A patch that mixes greasy and charged side chains sets a binder two chemical tasks: cover the hydrocarbon, and leave no polar group buried without a partner. The site here, on an Lrp/AsnC family transcriptional regulator from Candidatus Bathyarchaeota, is such a patch, with methionine, leucine and isoleucine lying among aspartate, lysine and arginine. All the structures and binding outcomes below come from computation, and none has been measured.

The target sequence is MPIAFVLINAEIGSEGEVLQALRDIEGIEEAYSVYGVYDIVAKVKAESMDKLKDIVTWRIRRLNKVRSTLTMIVIEEMQR

The starting binder, a nanobody, is EVQLVESGGGLVQAGGSLRLSCVASGIDVEYYILAWYRQPPGNERDWVATIVGSRTYYADSVKGRFTVSRDNAKNTLYLQMNSLEPEDTATYYCWDWEYDIWGQGTLVTVSS

This is the structural model for those sequences.
């Protein structure tokens, strides 16, 4: 199943609101407020690349107070 | 400033082959997530294929018949379409993930 890490910038003061809204989006496995150039990192998993794109473009990018995103697609995972 | 321009569409007989091109400007095809979509007459856009780095992903309806690739030197994305069927008739679009930019499309008509 395709996996992406989506870096999210929120409007100032809205980081908590955006993080909470991510909880309602199916396919988001994990989300974290972070310290850095971006405000939130979300791990997104979907059944296909097209469904992954729908989550990112239709759900995440269209949230109120989301200013920008950057997507990184997982190509390979480290196995333990 | 990001622009995608598709070409290579046309009329082809069922069972034939065609290669579509998408020339990009404002982004490097090597580093961006790019996809092909198609819109059959009177229908919504359907996903065809996505390329991410060295990985390629295909819709079930085109697996084994279509191949997505790129030429980084020409900053061009390709869709090689083999064993074409009348249901492959559509306007084909190139799409960029990060900017959510679409090309203008190139029409492919597959006659029986």
């Amino acid at each position: 199943m395709p996996i992406a890490f989506v870096l999210i910038n929120a409007e100032i003061g809205s980081e908590g609101e955006v993080l909470q809204a991510l909880r309602d989006i199916e396919g988001i496995e994990e989300a974290y407020s972070v310290y850095g150039v971006y405000d939130i990192v979300a791990k997104v998993k979907a059944e296909s690349m097209d469904k992954l794109k729908d989550i990112v473009t239709w759900r995440i990018r269209r949230l109120n107070k989301v200013r920008s995103t950057l997507t990184m697609i997982v190509i390979e995972e480290m196995q333990r | 400033e990001v622009q995608l321009v598709e070409s290579g569409g046309g009329l082809v007989q069922a069972g034939g082959s065609l290669r579509l091109s998408c020339v990009a400007s404002g982004i490097d095809v090597e580093y961006y997530i790019l996809a092909w979509y198609r819109q059959p007459p009177g229908n919504e856009r359907d996903w065809v294929a996505t390329i991410v780095g060295s990985r390629t992903y295909y819709a079930d309806s085109v697996k084994g018949r279509f191949t997505v690739s790129r030429d980084n030197a020409k900053n061009t994305l390709y869709l090689q379409m083999n064993s074409l069927e009348p249901e492959d008739t559509a306007t084909y679009y190139c799409w960029d993930w990060e900017y959510d930019i679409w090309g203008q499309g190139t029409l492919v008509t597959v006659s029986s």

Residues are numbered sequentially along each chain, with no antibody numbering scheme. The nanobody's CDR2 loop meets the target's M49, I73 and I75, its framework meets the helix bearing D50 and K53, and CDR3 reaches from that helix to the strand bearing T71. Each variant is compared with the working design, the best one so far.

Does predicted binding survive D28I intact? Yes, it stays about the same. This CDR1 position makes no steady target contact as aspartate or as isoleucine, so trading charge for hydrocarbon seems to matter little. The working design keeps D28.

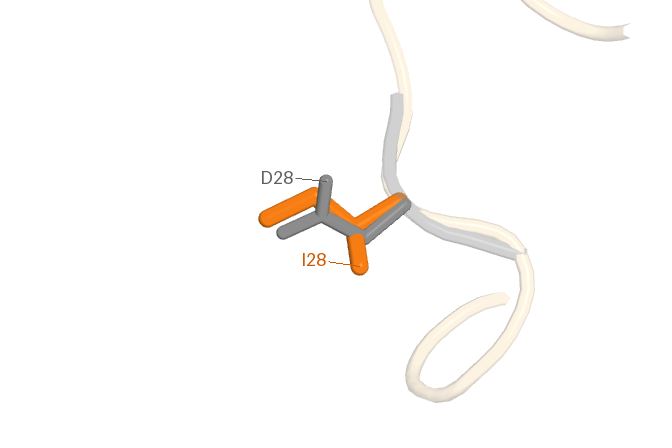
D28I, with no target residue close enough to draw; close-ups show the old side chain in gray, the new one in orange and target residues in blue. These views use one predicted model apiece and draw its polar contacts as dashes; only those that persist from model to model count as bonds in the text.

What is the expected outcome of V52Y? Probably much weaker binding. The CDR2 valine rests against the target's I73, one branched hydrocarbon on another. With tyrosine the binder has no reliable modelled pose, perhaps because the ring needs more room than this spot offers.

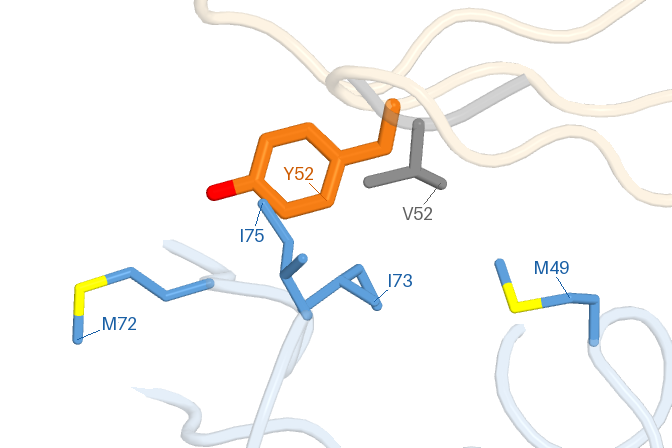
V52Y beside the target's M49, M72, I73 and I75.

If Y57T were made, would binding suffer? Yes, severely, by prediction. Y57 in CDR2 lies against the target's M49, and aromatic rings pair well with methionine's polarizable sulfur. Threonine has neither the ring nor the reach, which may be why no convincing complex emerges.

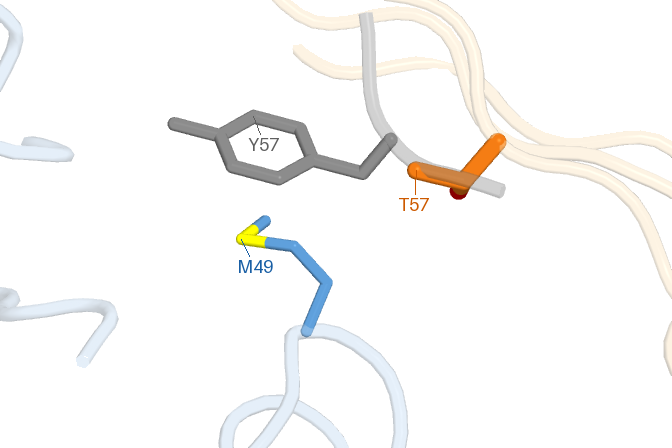
Y57T with the target's M49.

Consider V52I. Does it raise, lower or preserve predicted binding? It lowers it sharply. Isoleucine keeps valine's greasy, branched character and adds just one carbon, yet the binder's placement becomes uncertain. The fit against the target's I73 appears to leave very little slack.

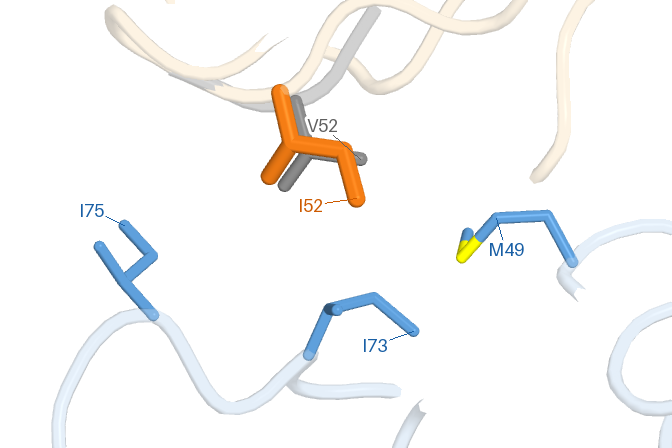
V52I near the target's M49, I73 and I75.

Would Y57R hurt how this binder sticks? Yes, it is predicted to hurt badly. Arginine has the length that threonine lacks, but it brings a flexible, charged side chain where a ring covered the target's M49. Again no dependable pose results, suggesting that reach alone is not enough.

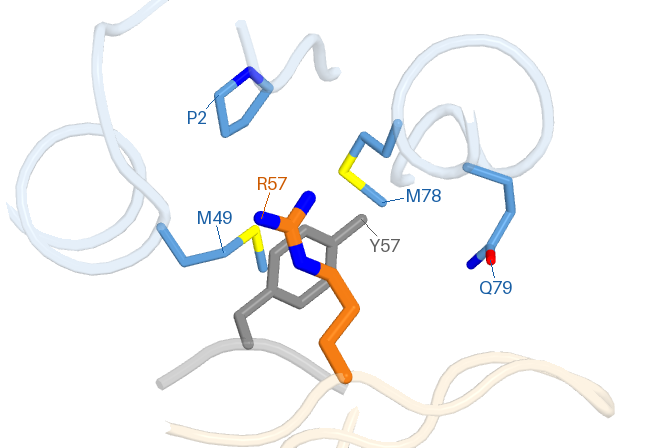
Y57R with the target's P2, M49, M78 and Q79.

Should W97Y be avoided? Yes, predicted binding drops. W97 in CDR3 touches the target's M49, L52, K53, V56, T71 and I73, and hydrogen bonds to T71. Tyrosine keeps some of this packing and finds a hydrogen bond to the L52 backbone, but gives up M49, I73 and the bond to T71. One ring seems too small to span what two fused rings cover.

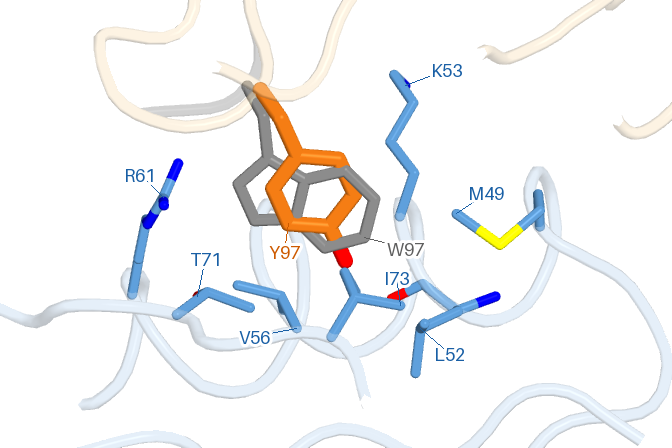
W97Y among the target's M49, L52, K53, V56, R61, T71 and I73.

Does predicted binding come through Y99E intact? Yes, and it improves. Neither side chain at this CDR3 position touches the target steadily, so the contacts do not explain the gain. A longer-range attraction to the target's K53 and R61 is conceivable, but only a guess. Y99E joins the working design.

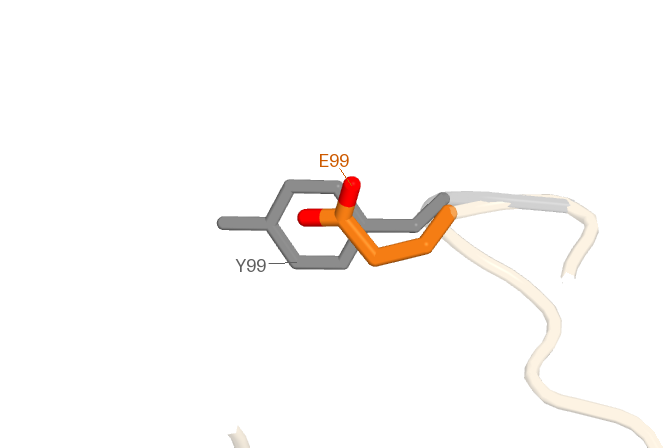
Y99E, with no target residue near enough to be drawn.

What should we expect from Y57H? Probably diminished binding. Histidine still leans on the target's M49, as tyrosine does. Its ring is smaller and more polar, so it plausibly makes a poorer cover for the methionine, though it holds a pose where threonine and arginine do not.

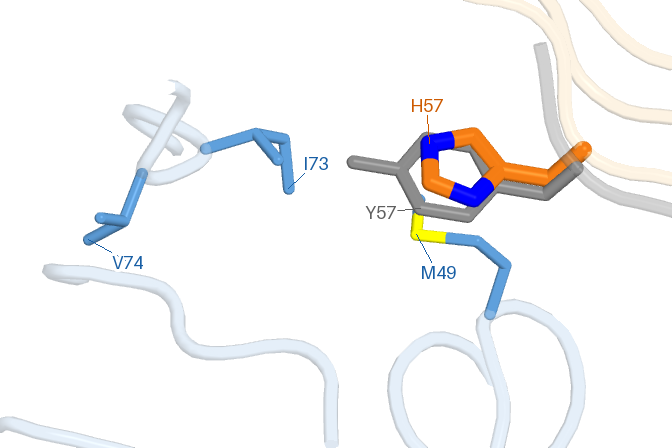
Y57H alongside the target's M49, I73 and V74.

Would binding suffer if E98Y were made? Yes, the predicted loss is large. In the working design, E98 of CDR3 forms a salt bridge with the target's R61, touches L70 and hydrogen bonds to the T71 backbone. Tyrosine retains a bond to that backbone and packs against T71, but cannot supply the salt bridge, and the binder's W97 also loses touch with M49. The missing charge is a likely part of the cost.

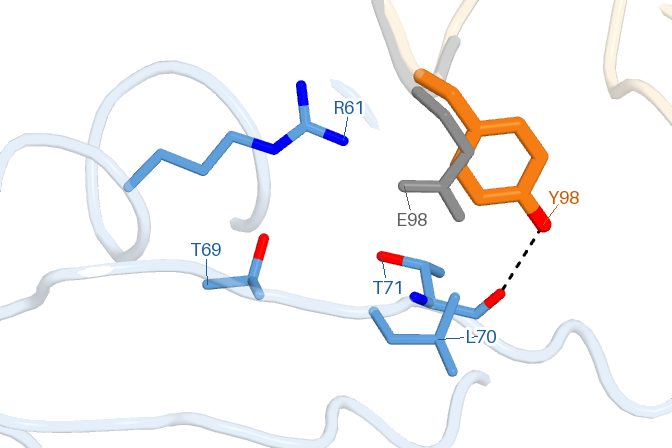
E98Y with the target's R61, T69, L70 and T71.

Take V52H. Does it raise, lower or preserve binding? The prediction is a steep fall. A polar ring replaces the valine that meets the target's I73, and no trustworthy pose remains. Tyrosine, isoleucine and histidine differ in chemistry but are all larger than valine, which points to size as the shared problem.

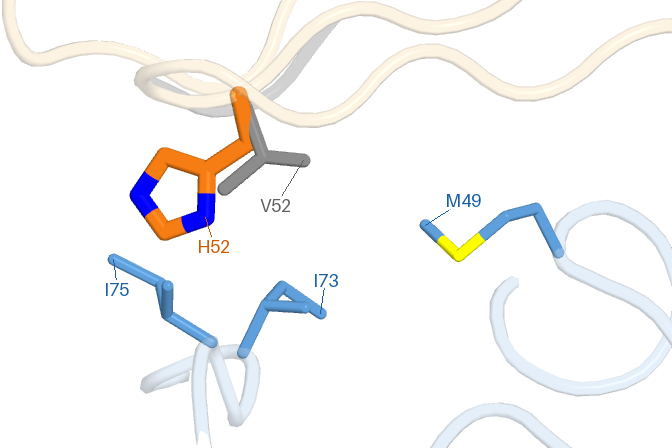
V52H next to the target's M49, I73 and I75.

Would W95L weaken the binder's hold? No, it should actually help. Tryptophan at this CDR3 position contacts the target's K53 and T57, while leucine contacts only K53, whose long hydrocarbon stem suits a greasy neighbor.

The rest of the interface shifts too. The binder's Y37 gains packing on D50, its W47 reaches S48, and its E98 backbone bonds to R61. Meanwhile its W97 gives up contact with V56 and hydrogen bonds to R61 and T71. The smaller side chain may let the two surfaces settle together more comfortably. W95L is carried forward alongside Y99E.

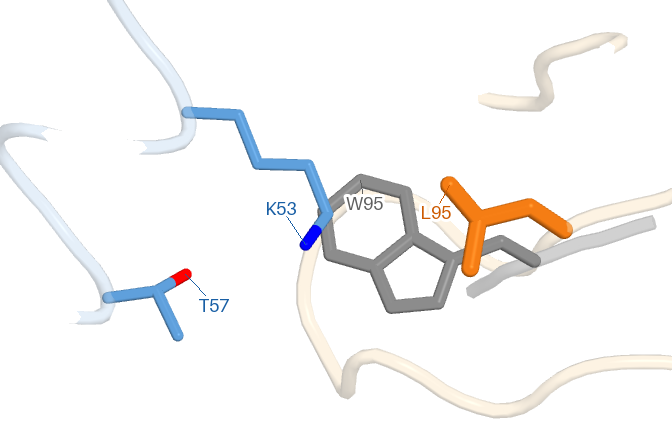
W95L with the target's K53 and T57.

Should D28I be avoided now that CDR3 has changed? Not necessarily, as it is again predicted to be neutral. Neither residue makes lasting contact with the target in this background either, and D28 stays.

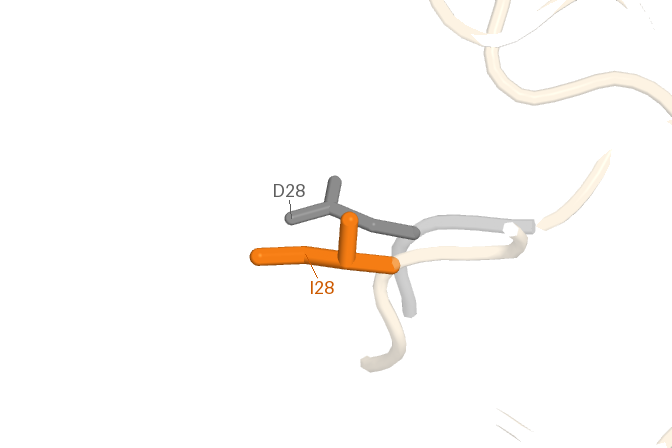
D28I in the updated binder, with no target residue close enough to show.

Does binding survive E98N intact? No, it is predicted to weaken greatly. By now the binder's E98 has a salt bridge and a backbone hydrogen bond to the target's R61, and it packs on T71 while bonding to both its side chain and backbone. Shorter, uncharged asparagine keeps only the backbone bond to R61. Together with the tyrosine result, this suggests that the position needs glutamate's charge, probably along with its reach.

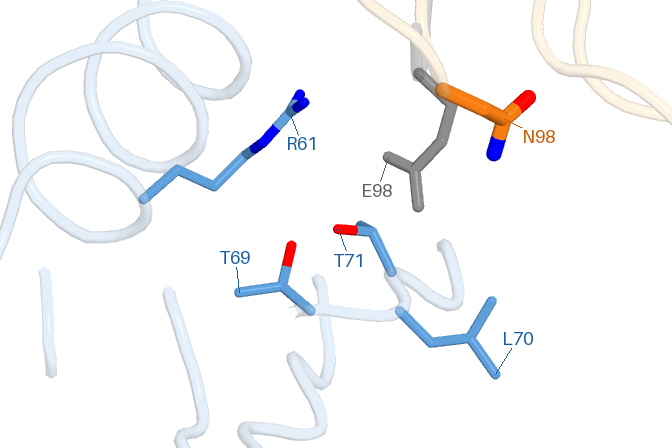
E98N beside the target's R61, T69, L70 and T71.

What is the likely outcome of Y57W? Probably unchanged binding. Tryptophan keeps the contact with the target's M49 and extends to P2 and I73. A large aromatic ring seems to meet the need here, and the extra contacts bring no clear benefit. The working design keeps Y57.

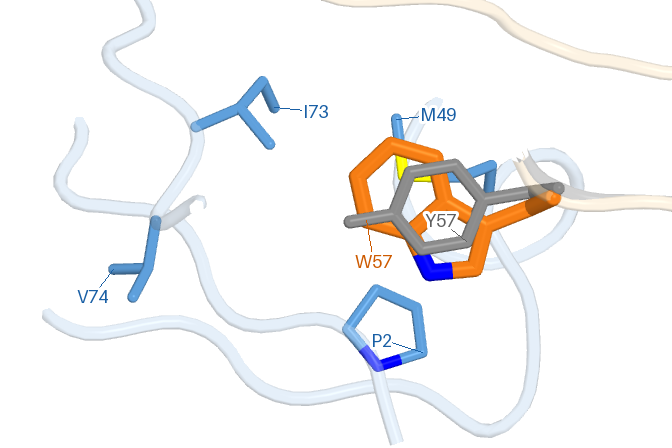
Y57W with the target's P2, M49, I73 and V74.

If W97L were made, would binding suffer? Yes, and heavily, in the model. In the working design, W97 hydrogen bonds to the backbone of the target's M49 and packs against M49, L52, K53, T71 and I73. Leucine touches only K53. The binder's Y37 picks up K53 as well, while its W47 loses S48. Being greasy is apparently insufficient without tryptophan's broad face and hydrogen-bonding ring nitrogen.

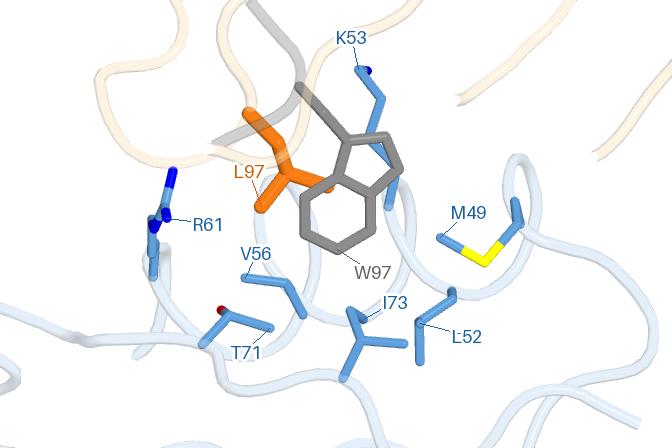
W97L among the target's M49, L52, K53, V56, R61, T71 and I73.

Consider Y57I. Does predicted binding rise, fall or hold? It falls a long way. Isoleucine contacts the target's I75 instead of M49, and the pose shifts. The binder's W47 loses S48 and D50, and its R55 loses a hydrogen bond to the I75 backbone. New contacts from its I33 to T71 and its W97 to V56 and T57 do not compensate. Position 57 seems to need a ring as well as hydrophobicity.

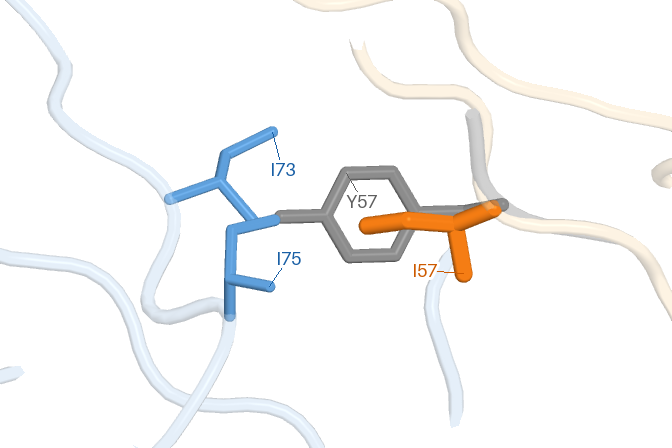
Y57I with the target's I73 and I75, the old binder laid onto the new pose.

Would T56I hurt binding? No, it is expected to help. This CDR2 position has no steady target contact before or after, and the only contact change is that the binder's neighboring R55 stops packing against the target's I75. That does not account for the gain, although isoleucine might act through the shape of the loop. T56I enters the working design.

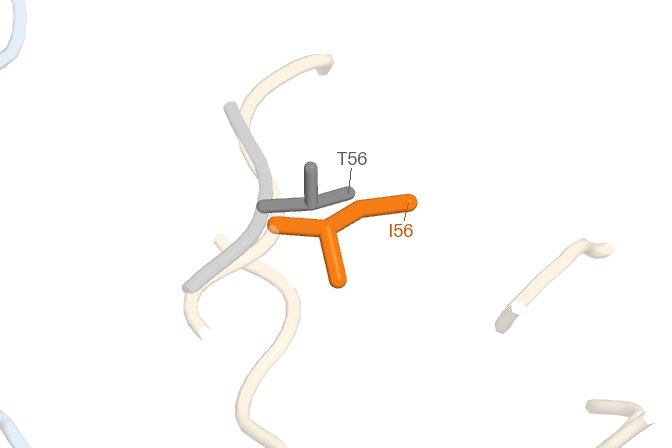
T56I, with no target residue within drawing distance.

Should R55N be avoided? Not necessarily, since predicted binding stays about level. The CDR2 arginine hydrogen bonds to the backbone of the target's I75, whereas asparagine only grazes that residue. The bond seems to be worth little, perhaps because water can replace it. R55 is retained.

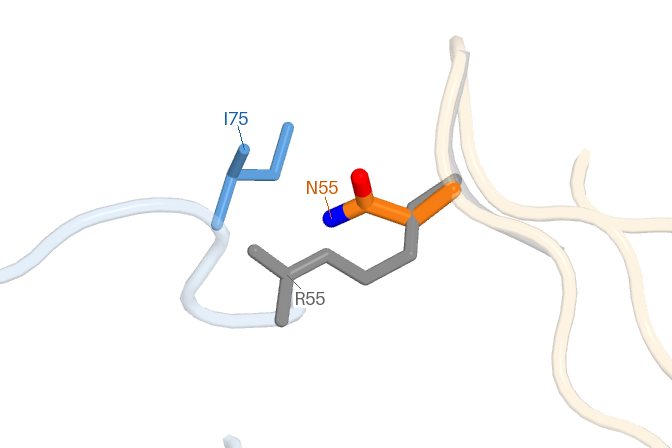
R55N near the target's I75.

Does predicted binding survive L95G intact? No, it weakens drastically. Glycine has no side chain to lay against the target's K53, and the binder's E98 loses its packing on T71, its bond to the T71 backbone and its own backbone bond to R61. The binder's Y37 gains a hydrogen bond to K53, and its R55 and Y57 pick up I75 and P2, without making up the loss. Leucine improves on tryptophan here, but removing the side chain altogether may leave a gap and loosen CDR3.

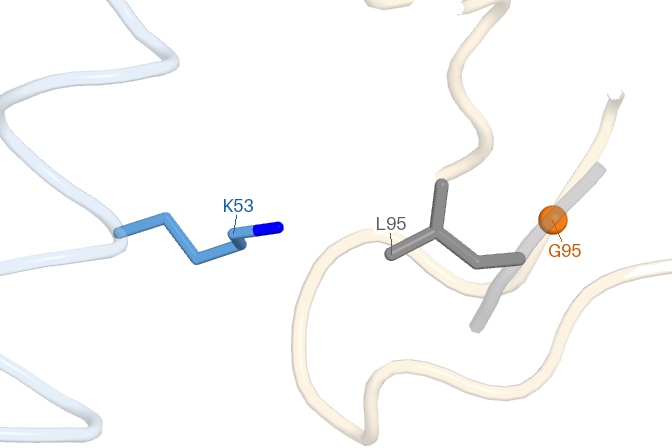
L95G with the target's K53.

The best design overall is T56I/W95L/Y99E, which is predicted to bind far better than the starting nanobody and has a confidently modelled interface. Its sequence is EVQLVESGGGLVQAGGSLRLSCVASGIDVEYYILAWYRQPPGNERDWVATIVGSRIYYADSVKGRFTVSRDNAKNTLYLQMNSLEPEDTATYYCLDWEEDIWGQGTLVTVSS

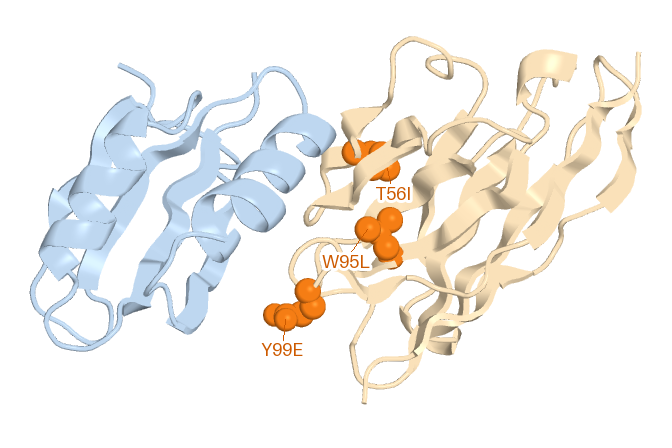
The whole final complex, with the target in pale blue, the binder in pale orange and the side chains that differ from the start as orange spheres.

The predictions favor a binder that covers this target's greasy residues with closely matched shapes. That means tryptophan at binder position 97 to span the target's M49, L52, K53, T71 and I73, a large aromatic at 57 against M49, valine at 52 against I73, and a medium-sized leucine at 95 along K53. They also favor glutamate at 98 to pair with the target's R61 and bond to T71. In the final model, the binder's Y37 hydrogen bonds to D50 and its D100 forms a salt bridge with K53, though no variant tests either.

Isoleucine at binder position 56 and glutamate at 99 are favored without steady target contact, while 28 and 55 tolerate the substitutions tried. The changes to avoid, by these predictions, are enlarging 52, shrinking 97, removing or shrinking the ring at 57, neutralizing 98 and stripping 95 down to glycine.